Scientist: Our target is a bacterial DUF309 domain-containing protein, and the site is a mostly helical surface facing a 76-residue minibinder.

The target sequence is: MSKKSAKIAALIEACRGQELDAHYLGYFECFNQGLYFEAHDVLEELWLVDRKGPNYSFHKGMIQLAGAFVHLQKNRLKPSAALFKLAQANLQKYPAVHERLDLSVVLQLIEDWVYKLEAANFSSNPLNSTSSPKLYLTGSVKIQ

The starting binder is: QDSNYTALEKAFIARSKKELEEARKLIEKYKANGGKDEEVGEEIASLLEEHELRALIYKNSAYIKLLDEVLALANQ

This is the structural model for those sequences.
């Protein structure tokens, strides 16, 4: 069984019992706090369990999205763009709203961030404390 | 190429290396048993795909080297 920090384990437990999987909800809690390494790790647990299900490529794409931001935090601009593009390829397979996530918003986010990286010819990092994105699920899901 | 990792990141990478060593052992047992158990073969493929994704995120040279060794074993 994968070990998580006490903070992340508590966050996952707080998400249990809701309509959506706790690891899926936990992904957004981590992502929205800039904890991108934690976000990818949390969702990998769901990805592995559900590897033969219809969400295989969806989970993989979301993990790659978090990984792209891990690279930006480490100032690895070209690897970030590569992961953004892999995420885009996976997420494009799904409907505009999937698992209560508006994928048109996510795909636009990916396109915008790849553009920022490429337009600067990978010379500047577009991620900072004010530019970090947030992702929200549709329909009043509350994480307390 | 290896970035400065946080303590949490180092812990996850170290755990992933241990998991990858266990995958090596599973591959060795699978081959020793004739390589015919479809369920075990599928488990191996899934584990390797997971570690390949982690390698793209970690960008850790020691982890990548270990993964390359395990992939080479799987392809023998």
């Amino acid at each position: 069984m994968s070990k998580k920090s006490a903070k992340i384990a508590a966050l996952i437990e707080a998400c249990r019992g809701q309509e959506l999987d706790a690891h899926y909800l936990g992904y957004f809690e981590c992502f929205n706090q800039g904890l991108y390494f934690e976000a990818h790790d949390v969702l990998e647990e769901l990805w592995l369990v559900d590897r033969k299900g219809p969400n295989y490529s969806f989970h993989k794409g979301m993990i790659q999205l978090a990984g792209a931001f891990v690279h930006l935090q480490k100032n690895r601009l070209k690897p970030s763009a590569a992961l953004f593009k892999l995420a885009q390829a996976n997420l494009q397979k799904y409907p505009a709203v999937h698992e209560r996530l508006d994928l048109s918003v996510v795909l636009q986010l990916i396109e915008d961030w790849v553009y920022k990286l490429e337009a600067a010819n990978f010379s500047s990092n577009p991620l900072n404390s004010t530019s970090s994105p947030k992702l929200y699920l549709t329909g009043s899901v509350k994480i307390q | 190429q290896d970035s400065n990792y946080t303590a949490l990141e180092k812990a996850f990478i170290a755990r992933s290396k241990k998991e990858l060593e266990e995958a090596r052992k599973l591959i060795e047992k699978y081959k020793a048993n004739g390589g015919k158990d479809e369920e075990v073969g599928e488990e191996i493929a899934s584990l390797l795909e997971e570690h390949e994704l982690r390698a793209l995120i970690y960008k850790n040279s020691a982890y990548i080297k270990l993964l390359d060794e395990v992939l080479a074993l799987a392809n023998q």

What does the site offer?

Colleague: Hydrophobic patches around target F37, W47 and L83, among charged residues such as E44, K60 and K74. Every structure and binding outcome here comes from computation, not experiment.

Scientist: Mutations always refer to the binder. What does E9L do? E9, in helix 1, lies against target F37 and forms a salt bridge with K74.

Colleague: Predicted binding is much weaker. The model finds no reliable pose, plausibly because leucine cannot pair with the lysine.

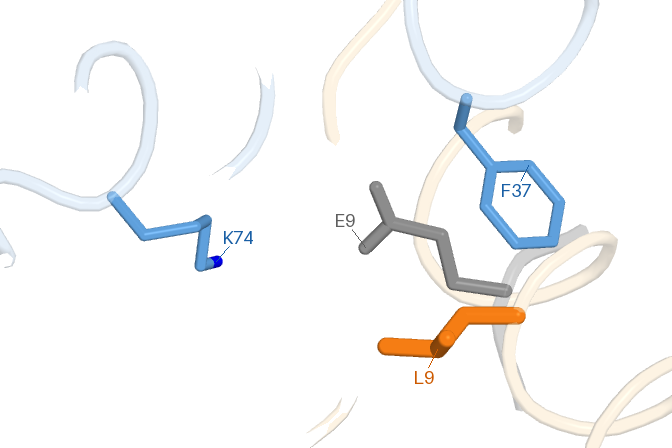
E9L beside target F37 and K74, with the old side chain gray, the new one orange and target residues blue. Each close-up shows one of several predicted models, with close polar atoms joined by dashes; the description keeps to bonds found in a majority of the models.

Scientist: And E49G/L53Y, in helix 2? E49 touches target W47, hydrogen-bonds to Y56 and pairs with K60, while L53 meets target W47 and I63.

Colleague: The pair is predicted to be strongly deleterious, and the binder's placement becomes uncertain. Lost polar contacts, glycine's flexibility or tyrosine's bulk could each be responsible.

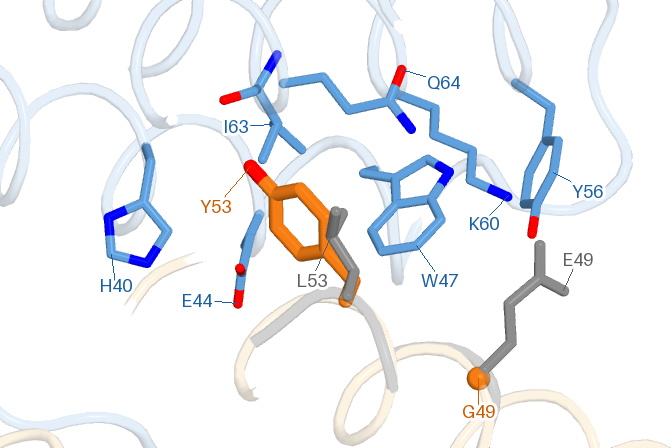
E49G/L53Y overlaid on the baseline pose, near target W47, Y56, K60 and I63.

Scientist: What about E9A, a smaller residue where the glutamate meets target F37 and K74?

Colleague: It is far less likely to bind, by the model. No dependable pose emerges, suggesting that leucine's shape was not the only problem.

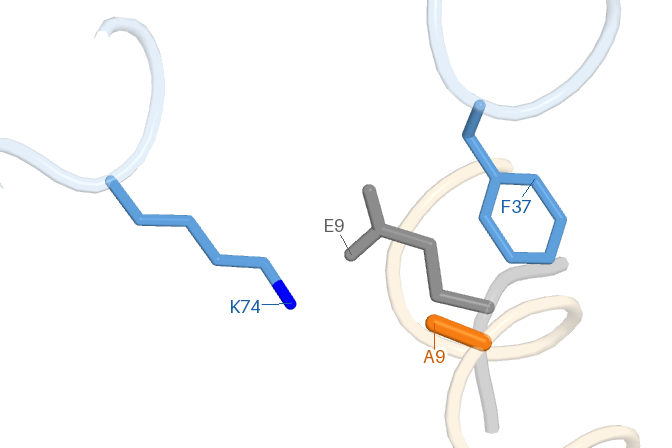
E9A beside target F37 and K74.

Scientist: How about E50Q? E50 rests on target W47 and L48, close to the negatively charged E44.

Colleague: Predicted binding is stronger, and this becomes the baseline. Q50 keeps the packing and hydrogen-bonds to target E44. A neutral amide of similar size probably relieves the repulsion between the acids.

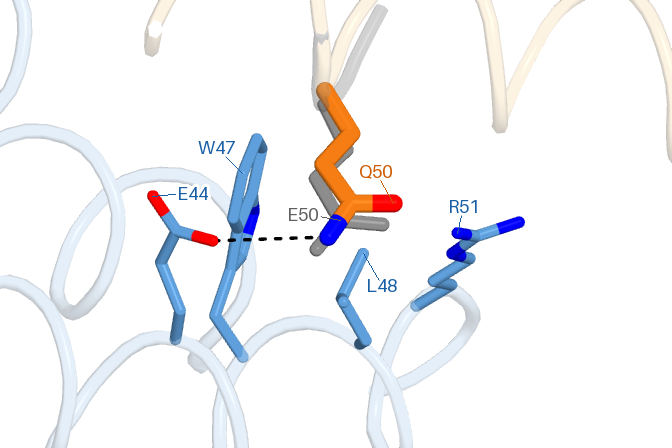
E50Q among target E44, W47, L48 and R51.

Scientist: And Q1N/R54Y? Q1 only grazes target R76, while R54, in helix 2, forms a salt bridge with target E44.

Colleague: This step is predicted to be strongly deleterious. Y54 touches and hydrogen-bonds to target E44, but the charge pairing goes, as do the links from binder R15, Q50 and I57 to target D41, E44 and G67, respectively. R54Y is the likelier cause, though it is not isolated.

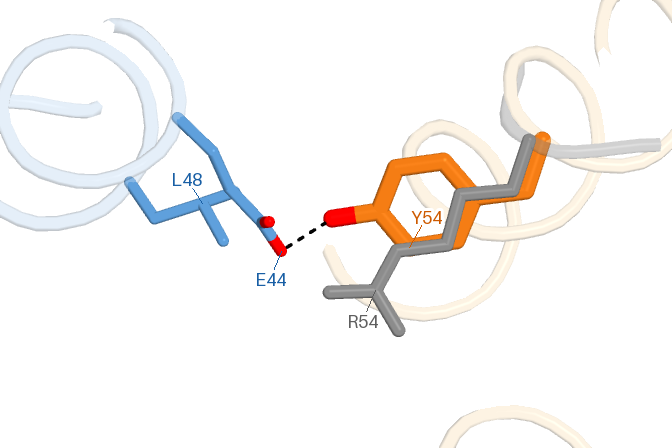
R54Y beside target E44 and L48.

Scientist: What of Q50E/K59G? Q50 contacts target E44, W47 and L48, and loop residue K59 leans on target H71 and R76.

Colleague: Predicted binding is weaker. E50 again faces a like charge, and G59 only brushes target R76. Binder Y58 gains a backbone hydrogen bond to that arginine, but E49 loses its salt bridge and its packing against target Y56. Either mutation could contribute.

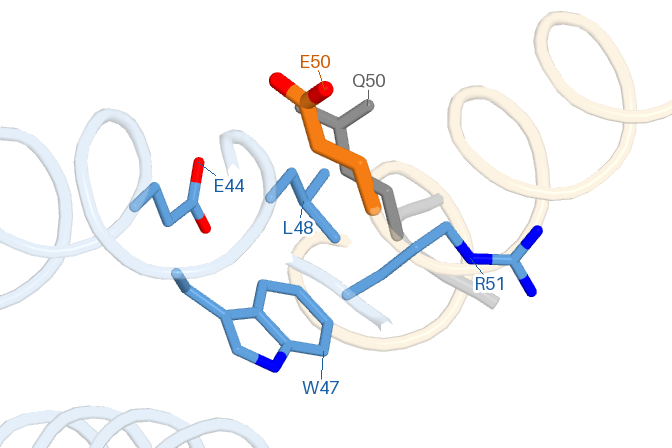
Q50E among target E44, W47, L48 and R51.

Scientist: E9M puts a flexible chain where the glutamate contacts target F37 and K74. What happens?

Colleague: Predicted binding is much weaker, with no trustworthy pose. Methionine has reach but no charge, which again points to the salt bridge.

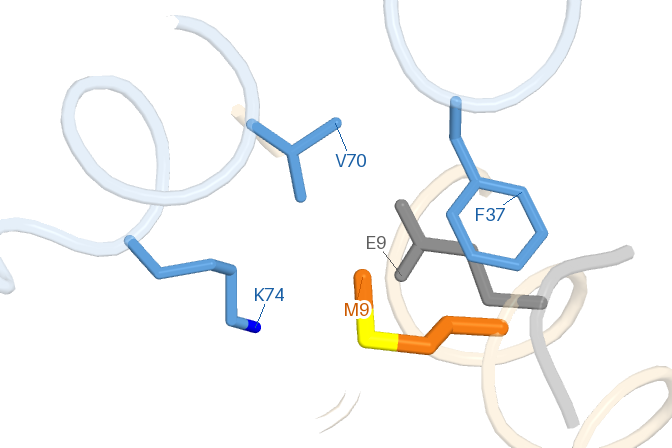
E9M near target F37, V70 and K74.

Scientist: And E9W/I57Q? Alongside that same glutamate, it replaces I57 in helix 2, which nestles against target H40, G67 and V70.

Colleague: By the model, it is far less likely to bind, and its position is unresolved. Losing E9 could suffice, so the cost of a polar residue at 57 remains unclear.

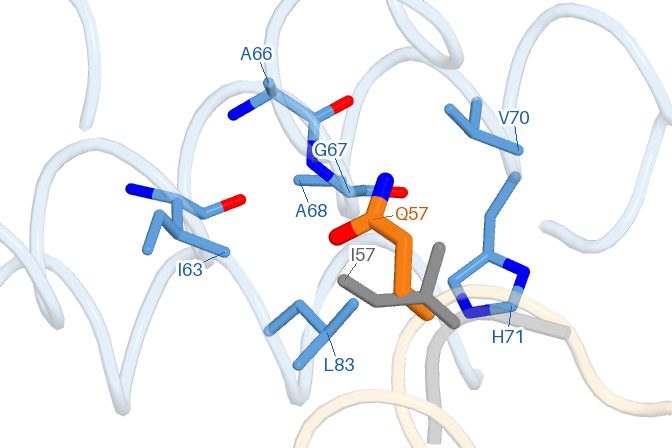
I57Q overlaid on the baseline pose, near target G67, V70, H71 and L83.

Scientist: What about E49R/Y58F? E49 engages target W47, Y56 and K60, and Y58, ending helix 2, touches target F37.

Colleague: Together they are predicted to be strongly deleterious. R49 hardly reaches target W47 and Y56, whereas F58 keeps its packing and adds a backbone hydrogen bond to target R76. That suggests, without proving, that charge reversal near target K60 is responsible.

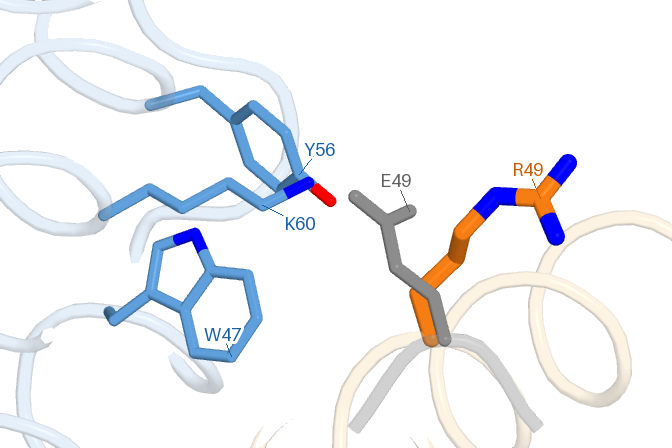
E49R beside target W47, Y56 and K60.

Scientist: E42D shortens a helix 2 acid that pairs with target K52 in the starting design. How does it fare?

Colleague: It is predicted to be neutral, so the baseline still carries only E50Q. D42 just skims target R51 and K52, implying that this salt bridge matters little.

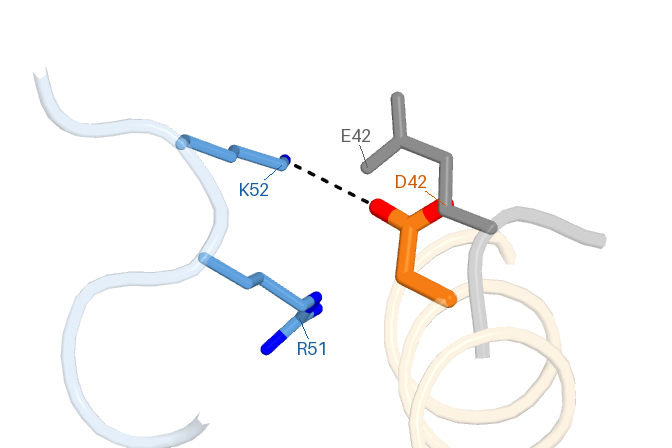
E42D near target R51 and K52.

Scientist: And H51L? H51 sits in helix 2 without any persistent target contact.

Colleague: Predicted binding is much weaker. L51 makes no persistent contact either, so the contacts do not explain this result.

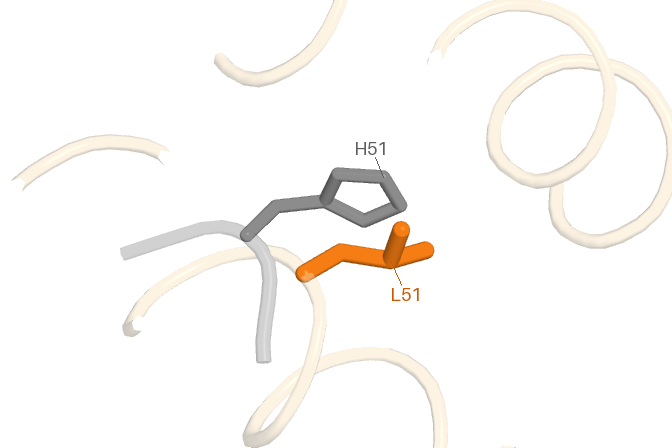
H51L, with no target residue close enough to be drawn.

Scientist: What does F12A/L53N do? F12, in helix 1, lies against target F37 and D41, and L53 now touches target W47, I63 and Q64.

Colleague: It is predicted to be beneficial, and both mutations join E50Q in the baseline. A12 still touches target F37, while N53 stays against target W47 and hydrogen-bonds to Q64. Binder Q50 loses its hydrogen bond to target E44, and I57 its contact with target V70. The new bond or reduced bulk may outweigh those losses, but neither mutation can take sole credit.

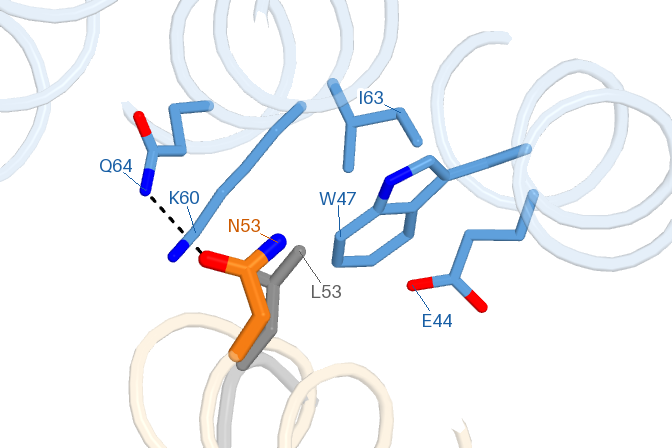
L53N among target W47, I63 and Q64.

Scientist: Then N53H, replacing the asparagine that meets target W47 and Q64?

Colleague: It is less likely to bind, by the model. H53 keeps both contacts and adds packing against target K60, I63 and Q64. However, binder E49 loses packing against target Y56 and K60, and Q50 against target W47, so the larger ring may displace its neighbours.

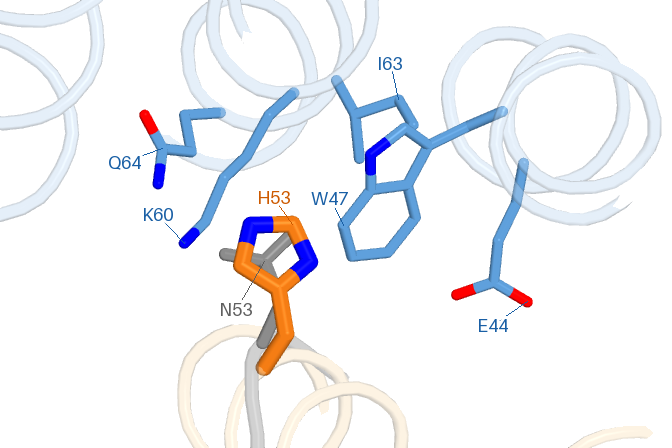
N53H among target W47, K60, I63 and Q64.

Scientist: How about E39D? In this baseline, E39 of helix 2 pairs with target K52.

Colleague: Predicted binding is about the same, and the baseline stands. D39 keeps the salt bridge, so either acid seems to reach.

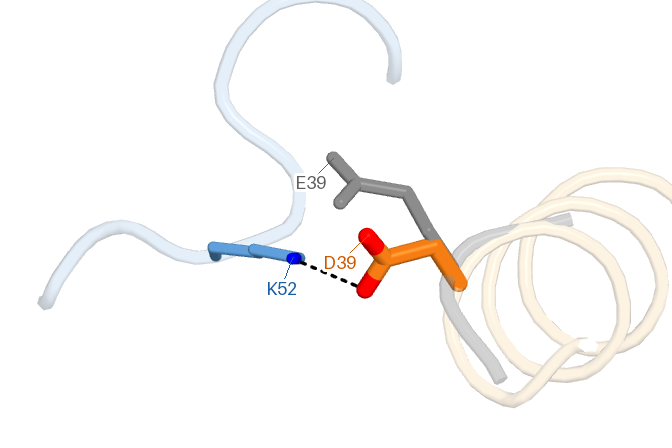
E39D beside target K52.

Scientist: And R15K, where the helix 1 arginine forms a salt bridge with target D41?

Colleague: It is predicted to be neutral and is not carried forward. K15 has no lasting target contact, which suggests that the bridge is dispensable here.

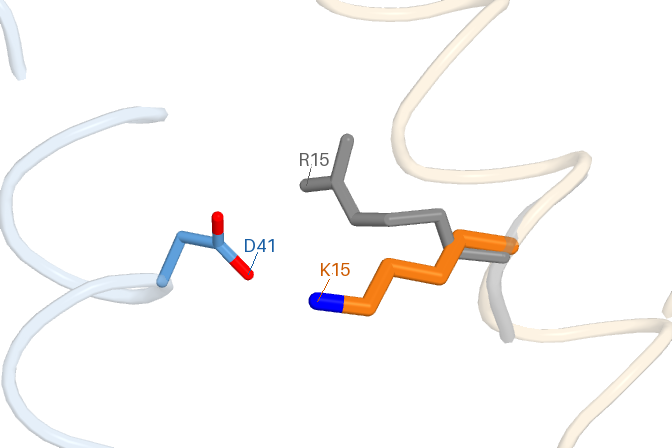
R15K near target D41.

Scientist: What about R54H? R54 lies against target E44 and pairs with its charge.

Colleague: That is predicted to be deleterious. Like tyrosine, histidine keeps the packing but offers a hydrogen bond in place of the salt bridge, so the positive charge probably matters.

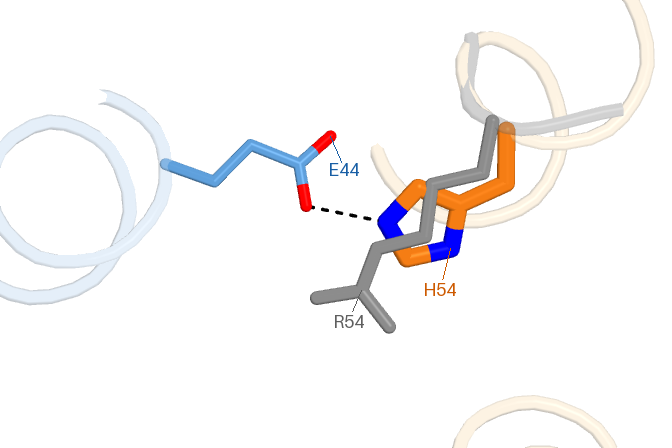
R54H beside target E44.

Scientist: Which variant ranks highest overall?

Colleague: F12A/E50Q/L53N, with a confidently modelled interface and much stronger predicted binding than the start.

Its sequence is: QDSNYTALEKAAIARSKKELEEARKLIEKYKANGGKDEEVGEEIASLLEQHENRALIYKNSAYIKLLDEVLALANQ

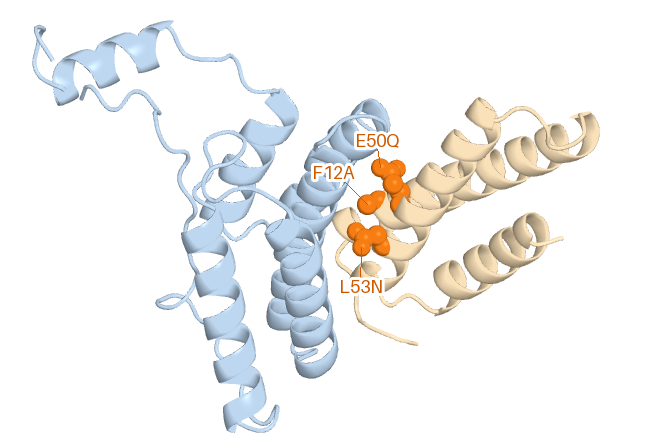
The whole final complex, with the target pale blue, the binder pale orange and the F12A/E50Q/L53N side chains as orange spheres.

Scientist: So what does this target want from a binder?

Colleague: The predictions favor acids at binder positions 9 and 49, facing target K74 and K60, and arginine at 54, facing target E44. The evidence is clearest for E9. They also favor neutral glutamine at 50 and, as a pair, small alanine at 12 with compact, polar asparagine at 53. Binder L8, L56, I57, Y58 and K59 supply further packing, though no step isolates their value, while positions 15, 39 and 42 tolerate conservative swaps.

By the model, avoid uncharged replacements for E9, an acid at 50, rings at 53 or 54, and leucine at 51. Glycine or arginine at 49 is probably also best avoided.